# Side-chain swaps in a nanobody against a DUF488 protein

The target is a DUF488 domain-containing protein from the Terrabacteria group.

Target sequence: MAHIQLKRVYTAAQREDGVRVLVDRLWPRGVVKGDGRVSCWLKEVAPTHELRRTFHRDHDFAAFARNYRTELSEREEAKEALRQLCALAKTVERVTLVFASKDEQHNNAVVLRNVLFKTCHL

Starting nanobody, numbered sequentially: QVQLQESGGGLVQSGGSLRLSCAASRNYIIWLATGWYRQAPGNQRELVASIAVDGTTDYVDSVKGRFTISRDIAENTVYLQMNSLNPEDTAVYYCKGLKLGDNGIIAYWGKGTQVTVSS

The two are predicted to dock like this:
């Protein structure tokens, strides 16, 4: 059963991280492709640009989290991406969700891990 | 439907180099593994090189030191750099991808690209 960690993408990759999945819609500035910090990029699981923009404007994390959960349950590409991430987490020993935000407590990866815990029976 | 497409094959003199590319029709696929196989006339298709989702690579002994598998994570594309080619490398090269489906692992194959190494 996979353990799901959260780390900023800028942290050096550790072997214990397993598969480092980037869950932001934009590729992070300053991360070189192929330097090992990102194993795969699942941008379709990330919040829409519109939702990200709204959160940046109003700083309402509770609303962001509710709307992001709605996107994950209703948008077809997000649902497919979530199924793939769920299957990966069940197949490999470790998944680390990586993200660019400096706020490690209030970000999309935190919401996504909670959704995975509730829906994937990890 | 997911389709894989190889490119970069061709005719090259012994000692030469080629770079093969493989891309999927959709970019959002998590590949548990991707890789290259080859089949010469009269032979079984054999693994050449593979790369797992965590970046771990594997090579058949006959190509070690000469071939390098790599990925562009952002474009979800896999490459095979083939150096120091010899006539024994002549084959059709196939891209393979393993995707997790609802009920297990599904293999997808490209149509193949011909590599011919002249002496």
């Amino acid at each position: 059963m996979a353990h799901i960690q959260l780390k900023r993408v800028y942290t050096a990759a550790q072997r214990e991280d397993g598969v480092r999945v980037l869950v932001d819609r934009l590729w992070p500035r300053g991360v070189v492709k192929g330097d090992g910090r990102v194993s795969c990029w699942l941008k379709e699981v990330a919040p829409t640009h519109e939702l990200r923009r709204t959160f940046h404007r109003d700083h309402d994390f509770a609303a962001f989290a509710r709307n992001y959960r709605t996107e994950l349950s209703e948008r077809e590409e997000a649902k497919e991406a979530l199924r793939q991430l769920c299957a990966l987490a069940k197949t490999v020993e470790r998944v680390t969700l990586v993200f660019a935000s400096k706020d490690e407590q209030h970000n999309n990866a935190v919401v996504l891990r909670n959704v995975l815990f509730k829906t994937c029976h990890l | 439907q997911v389709q894989l497409q190889e490119s970069g094959g061709g005719l090259v003199q012994s000692g030469g180099s080629l770079r093969l590319s493989c891309a999927a029709s959709r970019n959002y696929i998590i590949w548990l593994a991707t890789g290259w196989y080859r089949q010469a006339p009269g032979n079984q298709r054999e693994l050449v090189a593979s790369i797992a989702v965590d970046g771990t690579t594997d090579y058949v002994d006959s190509v070690k030191g000469r071939f390098t598998i790599s990925r562009d994570i952002a474009e979800n594309t896999v490459y095979l750099q083939m150096n120091s080619l010899n006539p024994e490398d002549t084959a059709v090269y196939y891209c393979k991808g393993l995707k997790l489906g609802d009920n297990g692992i599904i293999a997808y194959w490209g149509k193949g690209t011909q590599v011919t190494v002249s002496s």

All structures and binding outcomes here are computed predictions, not measurements.

## 1. Y28→N + D102→L

In the binder's CDR1, Y28 rests against target E44 and E80 and makes a backbone hydrogen bond to Q84. D102, in CDR3, grazes target R83. Relative to the starting design, predicted binding deteriorates sharply.

The candidate has no reliable pose. Losing the aromatic ring may matter, but the two swaps cannot be judged separately.

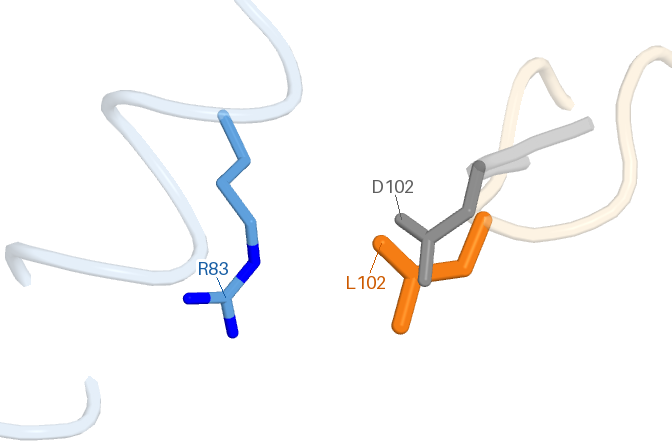
D102→L is overlaid on the earlier pose near target R83, with the old side chain gray, the new one orange and target residues blue. These views use one predicted model apiece and draw its polar contacts as dashes; the description keeps to bonds found in a majority of the models.

## 2. D54→F + K99→R

Binder D54, in CDR2, lightly brushes target V19 and S39, as K99 in CDR3 does target E80 and Q84. When both swaps are introduced, the modelled complex is weaker.

Its geometry is uncertain, so contacts cannot show whether one larger side chain or both are responsible.

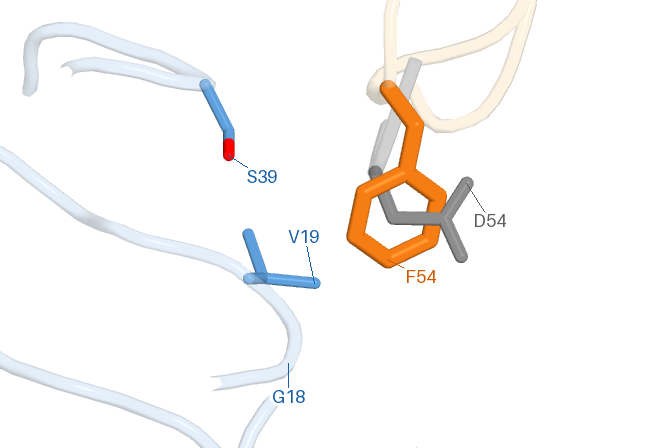
D54→F is shown with target G18, V19 and S39.

## 3. L32→W

L32, in the binder's CDR1, lies against target T91 on a helix. Relative to the best design so far, tryptophan makes the predicted interaction much weaker.

No dependable pose emerges. The indole is probably too bulky for the space that leucine occupies.

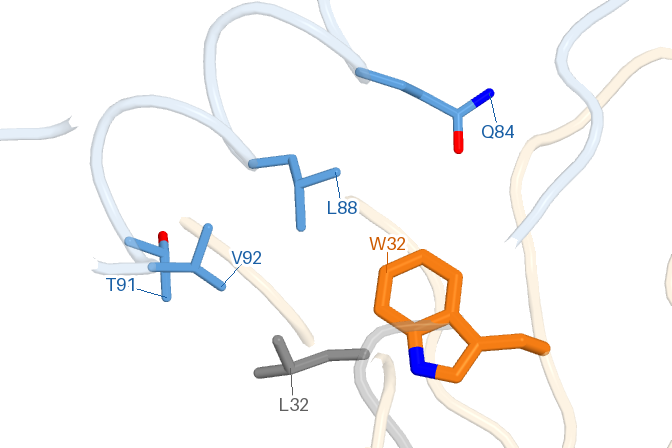
L32→W is overlaid on the earlier pose beside target Q84, L88, T91 and V92.

## 4. V53→W

V53, in the binder's CDR2, nestles against target V19 and C40. After the swap, the binder is expected to hold on more loosely than the best design so far.

The new contacts are uncertain. Both side chains are hydrophobic, which suggests a problem of size or shape.

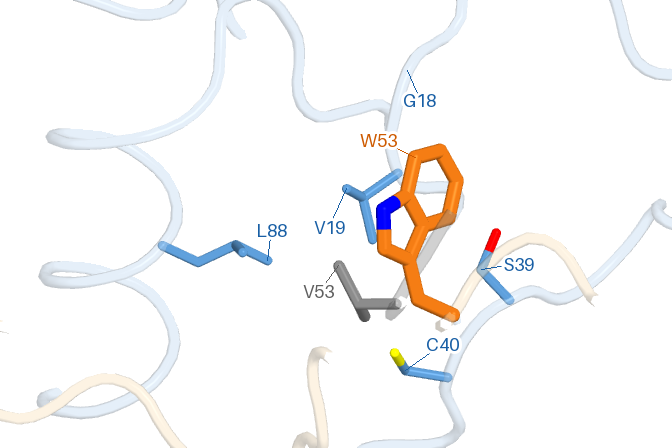
V53→W is shown among target G18, V19, S39, C40 and L88.

## 5. I30→L + D102→N

Binder I30, in CDR1, contacts target L42, Q84 and L88, with a backbone hydrogen bond to Q84. Binder D102 only skims target R83. With this pair, predicted binding deteriorates.

The binder cannot be placed reliably. Leucine's different branching may fit this largely hydrophobic patch less well, though removing the charge at binder position 102 could also contribute.

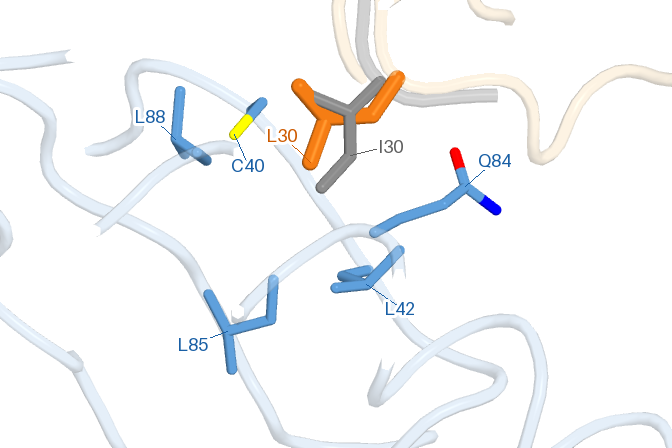
I30→L is shown with target C40, L42, Q84, L85 and L88.

## 6. L100→M

L100, in the binder's CDR3, sits on the target helix at A87, L88 and T91. When methionine is introduced, the computed complex is weaker.

M100 keeps target A87 and T91 but loses L88. A slender, flexible chain probably covers this surface less well than leucine does.

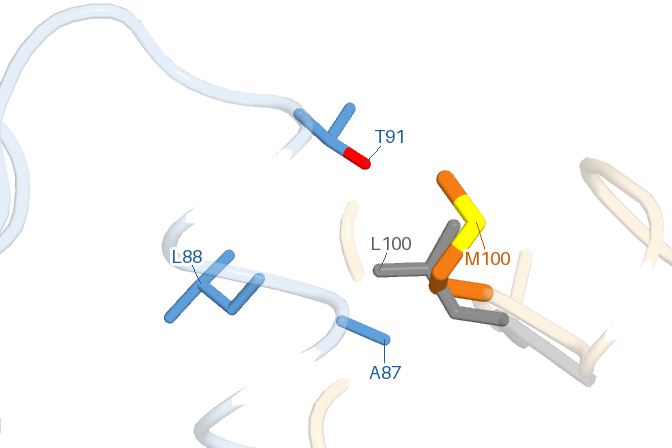
L100→M is shown beside target A87, L88 and T91.

## 7. Y28→I + V53→Y

Binder Y28 meets target E44, E80 and Q84, while binder V53 meets target V19 and C40. Relative to the best design so far, these swaps make the predicted interaction far weaker.

There is no trustworthy pose. Tyrosine may crowd position 53, as suspected for tryptophan, but the loss of the ring at 28 is another possible cause.

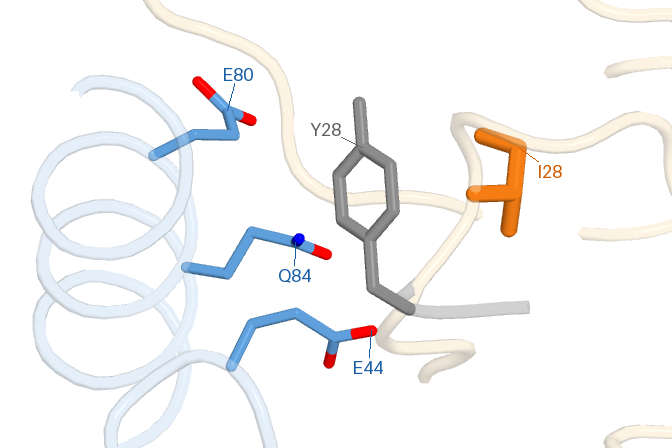
Y28→I is overlaid on the earlier pose near target E44, E80 and Q84.

## 8. K99→L

Binder K99 makes only glancing contact with target E80 and Q84. After the swap to leucine, the binder's modelled grip is looser.

The pose is unresolved. A nonpolar side chain plausibly suits these polar neighbours poorly, since it offers neither a charge nor a hydrogen bond.

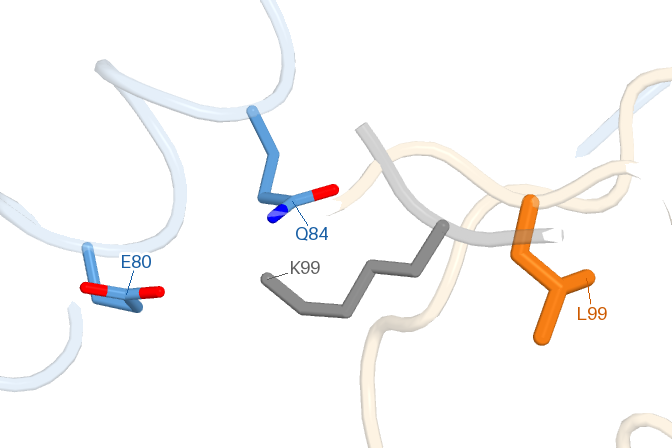
K99→L is shown with target E80 and Q84.

## 9. I30→Q + V53→T

Binder I30 lies against target L42, Q84 and L88, and binder V53 against target V19 and C40. With both made polar, predicted binding deteriorates greatly.

No clear pose is found. Burying polar groups against hydrophobic surfaces is a likely cost, though each swap's share is unknown.

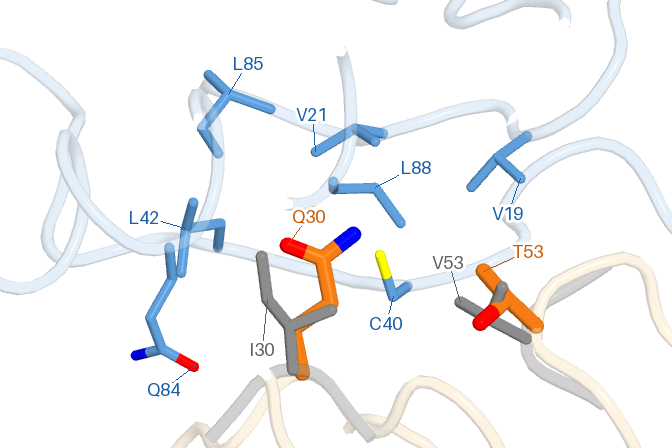
I30→Q + V53→T is overlaid on the earlier pose among target residues including V19, C40, L42 and L88.

## 10. L100→F

The best design so far is still the starting one, whose L100 touches target A87, L88 and T91. When phenylalanine is introduced, the predicted complex is tighter.

F100 retains those partners and adds a backbone hydrogen bond to target Q84. Elsewhere, binder N27, Y28 and I30 gain contact with target K43, A81 and L85, respectively. Binder Y28 loses its backbone bond to target Q84, and binder L32 leaves target T91. The broad ring may cover the helix better and reseat CDR1 as it does so. This swap is carried forward.

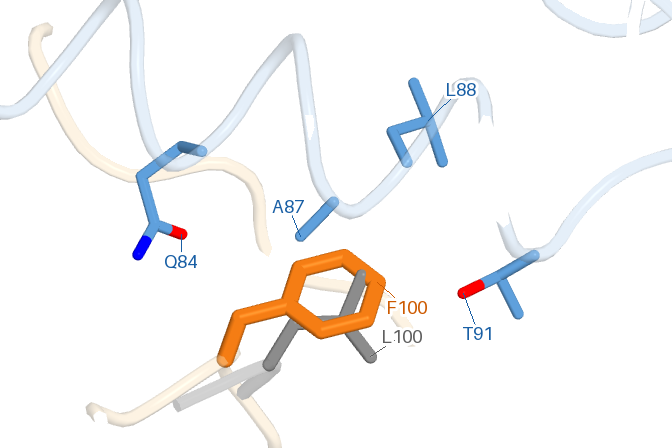
L100→F is shown with target Q84, A87, L88 and T91.

## 11. R26→N + Y28→N

In the binder's CDR1, R26 now forms a salt bridge with target E77, and Y28 lies against target E44, E77, E80 and A81. Relative to the best design so far, the pair leaves the predicted interaction about as strong.

N26 has no lasting contact. N28 still touches target E44 and hydrogen-bonds to E77 and, through its backbone, Q84. Binder K99 gains a salt bridge to target E80, and F100 a backbone bond to target R83, while contacts with target K33, K43 and L85 are lost. Gains and losses seem to cancel, and neither swap is kept.

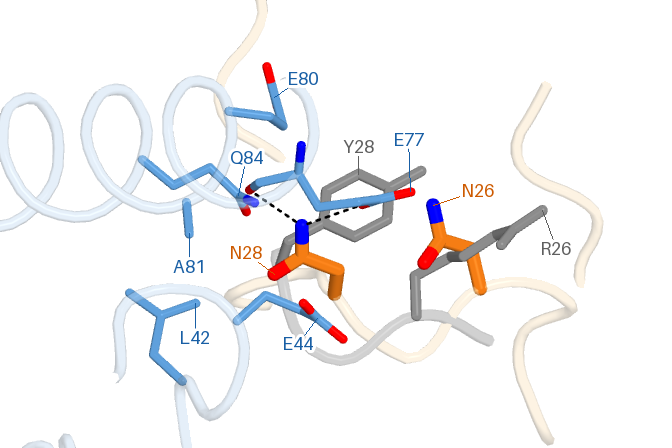
R26→N + Y28→N is shown with target residues including E44, E77, E80 and Q84.

## 12. A52→T

A52, in the binder's CDR2, has no consistent contact with the target. After the swap, the binder is predicted to hold on more loosely than the best design so far.

T52 finds no partner either. Binder Y28 regains its backbone bond to target Q84 and binder K99 pairs with target E80, but CDR1 loses contact with target K43, A81 and L85. The effect is presumably indirect.

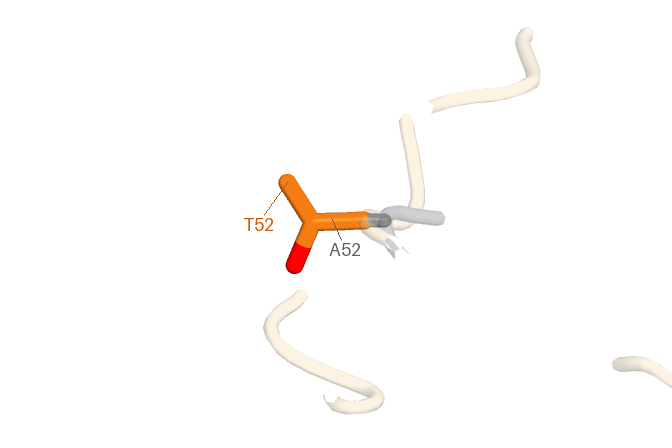
A52→T is shown with no target residue close enough to draw.

## 13. I30→L + K99→E

Binder I30 now contacts target L42, Q84, L85 and L88, while binder K99 just reaches target Q84. With these swaps, computed binding deteriorates severely.

The pose is again uncertain. Leucine may fit poorly, and glutamate may be repelled by target E80, but this candidate does not separate the two effects.

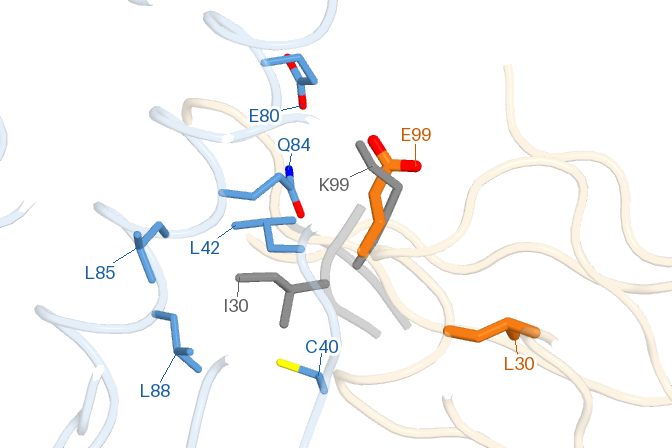
I30→L + K99→E is overlaid on the earlier pose near target residues including L42, E80, Q84 and L88.

## 14. A52→T + D54→T

Neither of these binder CDR2 residues touches the target steadily in the best design so far. When both become threonine, the modelled complex is tighter.

T52 still has no partner, but T54 settles against target V19. Binder K99 gains a salt bridge to target E80, while binder N27 and Y28 give up contacts with target K43, E77 and A81. Because A52→T alone fares worse in the same background, the benefit points to D54→T, whose uncharged, methyl-bearing side chain probably suits a valine neighbour. Both swaps are carried forward.

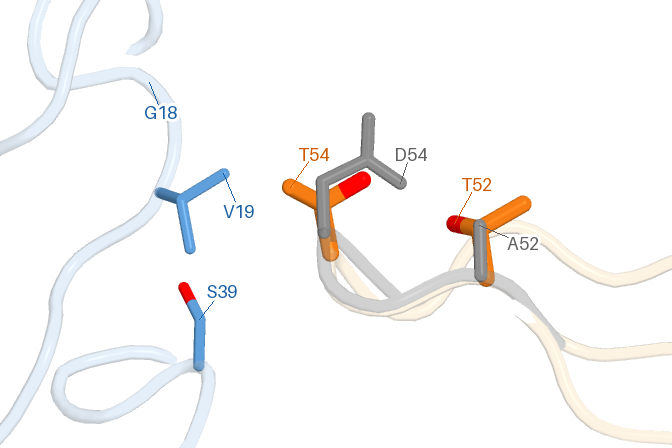
A52→T + D54→T is shown with target G18, V19 and S39.

## 15. T54→Y + K99→T

Binder T54 touches target V19, and binder K99 forms its salt bridge with target E80. Relative to the best design so far, the swaps make the predicted interaction stronger.

Y54 spans target G18 and V19, and T99 trades the salt bridge for a hydrogen bond to target Q84. Binder N27 returns to target K43 and forms backbone-to-backbone hydrogen bonds with K43 and E44, while binder I30 loses a contact with target C40. Wider coverage and new hydrogen bonds may both help, so the credit belongs to the pair. Both are kept.

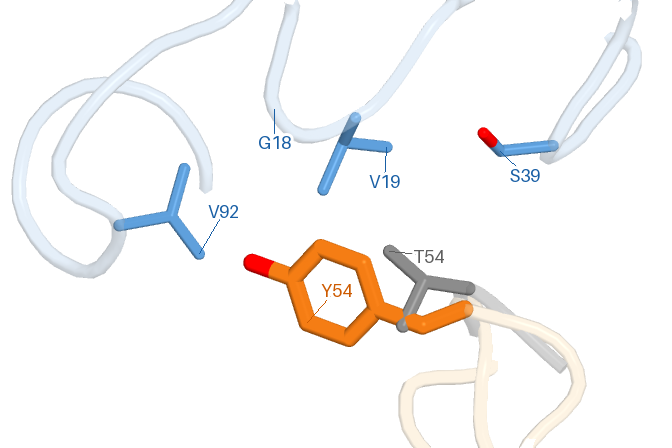
T54→Y is shown with target G18, V19, S39 and V92.

## 16. I29→V + I30→Y

In the binder's CDR1, I29 merely brushes target L42 and Q84. Its neighbour I30 fits against target L42, Q84, L85 and L88, with its backbone bonded to Q84. After these swaps, the binder is expected to hold on far more loosely than the best design so far.

No convincing pose remains. Tyrosine may overfill the site, although a contribution from I29→V cannot be excluded.

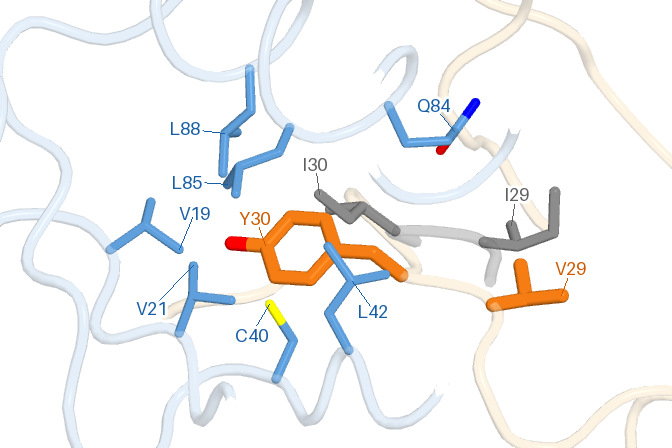
I29→V + I30→Y is overlaid on the earlier pose among target residues including L42, Q84, L85 and L88.

## The resulting design

Candidate 15 is the best overall, carrying A52→T + D54→Y + K99→T + L100→F. Its predicted binding is far better than that of the starting design, and its interface is modelled with confidence.

Final sequence: QVQLQESGGGLVQSGGSLRLSCAASRNYIIWLATGWYRQAPGNQRELVASITVYGTTDYVDSVKGRFTISRDIAENTVYLQMNSLNPEDTAVYYCKGLTFGDNGIIAYWGKGTQVTVSS

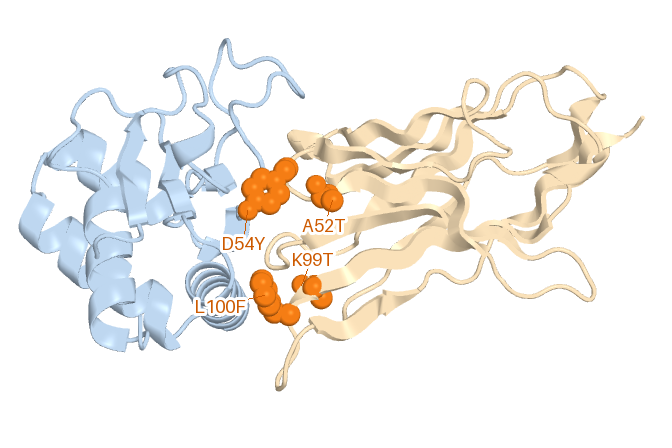
The whole final complex is shown with the target pale blue, the binder pale orange and the side chains that differ from the start as orange spheres.

## What this target wants from a binder

The predictions favor hydrophobic side chains sized to their sites. At binder position 100, phenylalanine does better than leucine against target A87, L88 and T91, and methionine does worse. Binder I30 suits the patch around target L42, L85 and L88, although its replacements appear only alongside other swaps. Compact V53 suits target V19 and C40.

Tyrosine at binder position 54, covering target G18 and V19, is favored together with a small, polar threonine at 99 that bonds to target Q84. A ring at 54 is no guarantee, since phenylalanine there fares worse when paired with R99. Binder Y28 covers target E44, E77, E80 and A81, though asparagine is tolerated there alongside N26 and F100.

Unchanged residues complete the modelled interface. Binder N27 pairs with the target backbone at K43 and E44. In the binder's framework, R71 bonds to the backbone of target S39, I73 and A74 supply nonpolar contact around target W27, and acidic D72 and E75 pair with target K33.

The predictions argue against tryptophan at binder positions 32 and 53, leucine at 99, and making 30 and 53 polar together.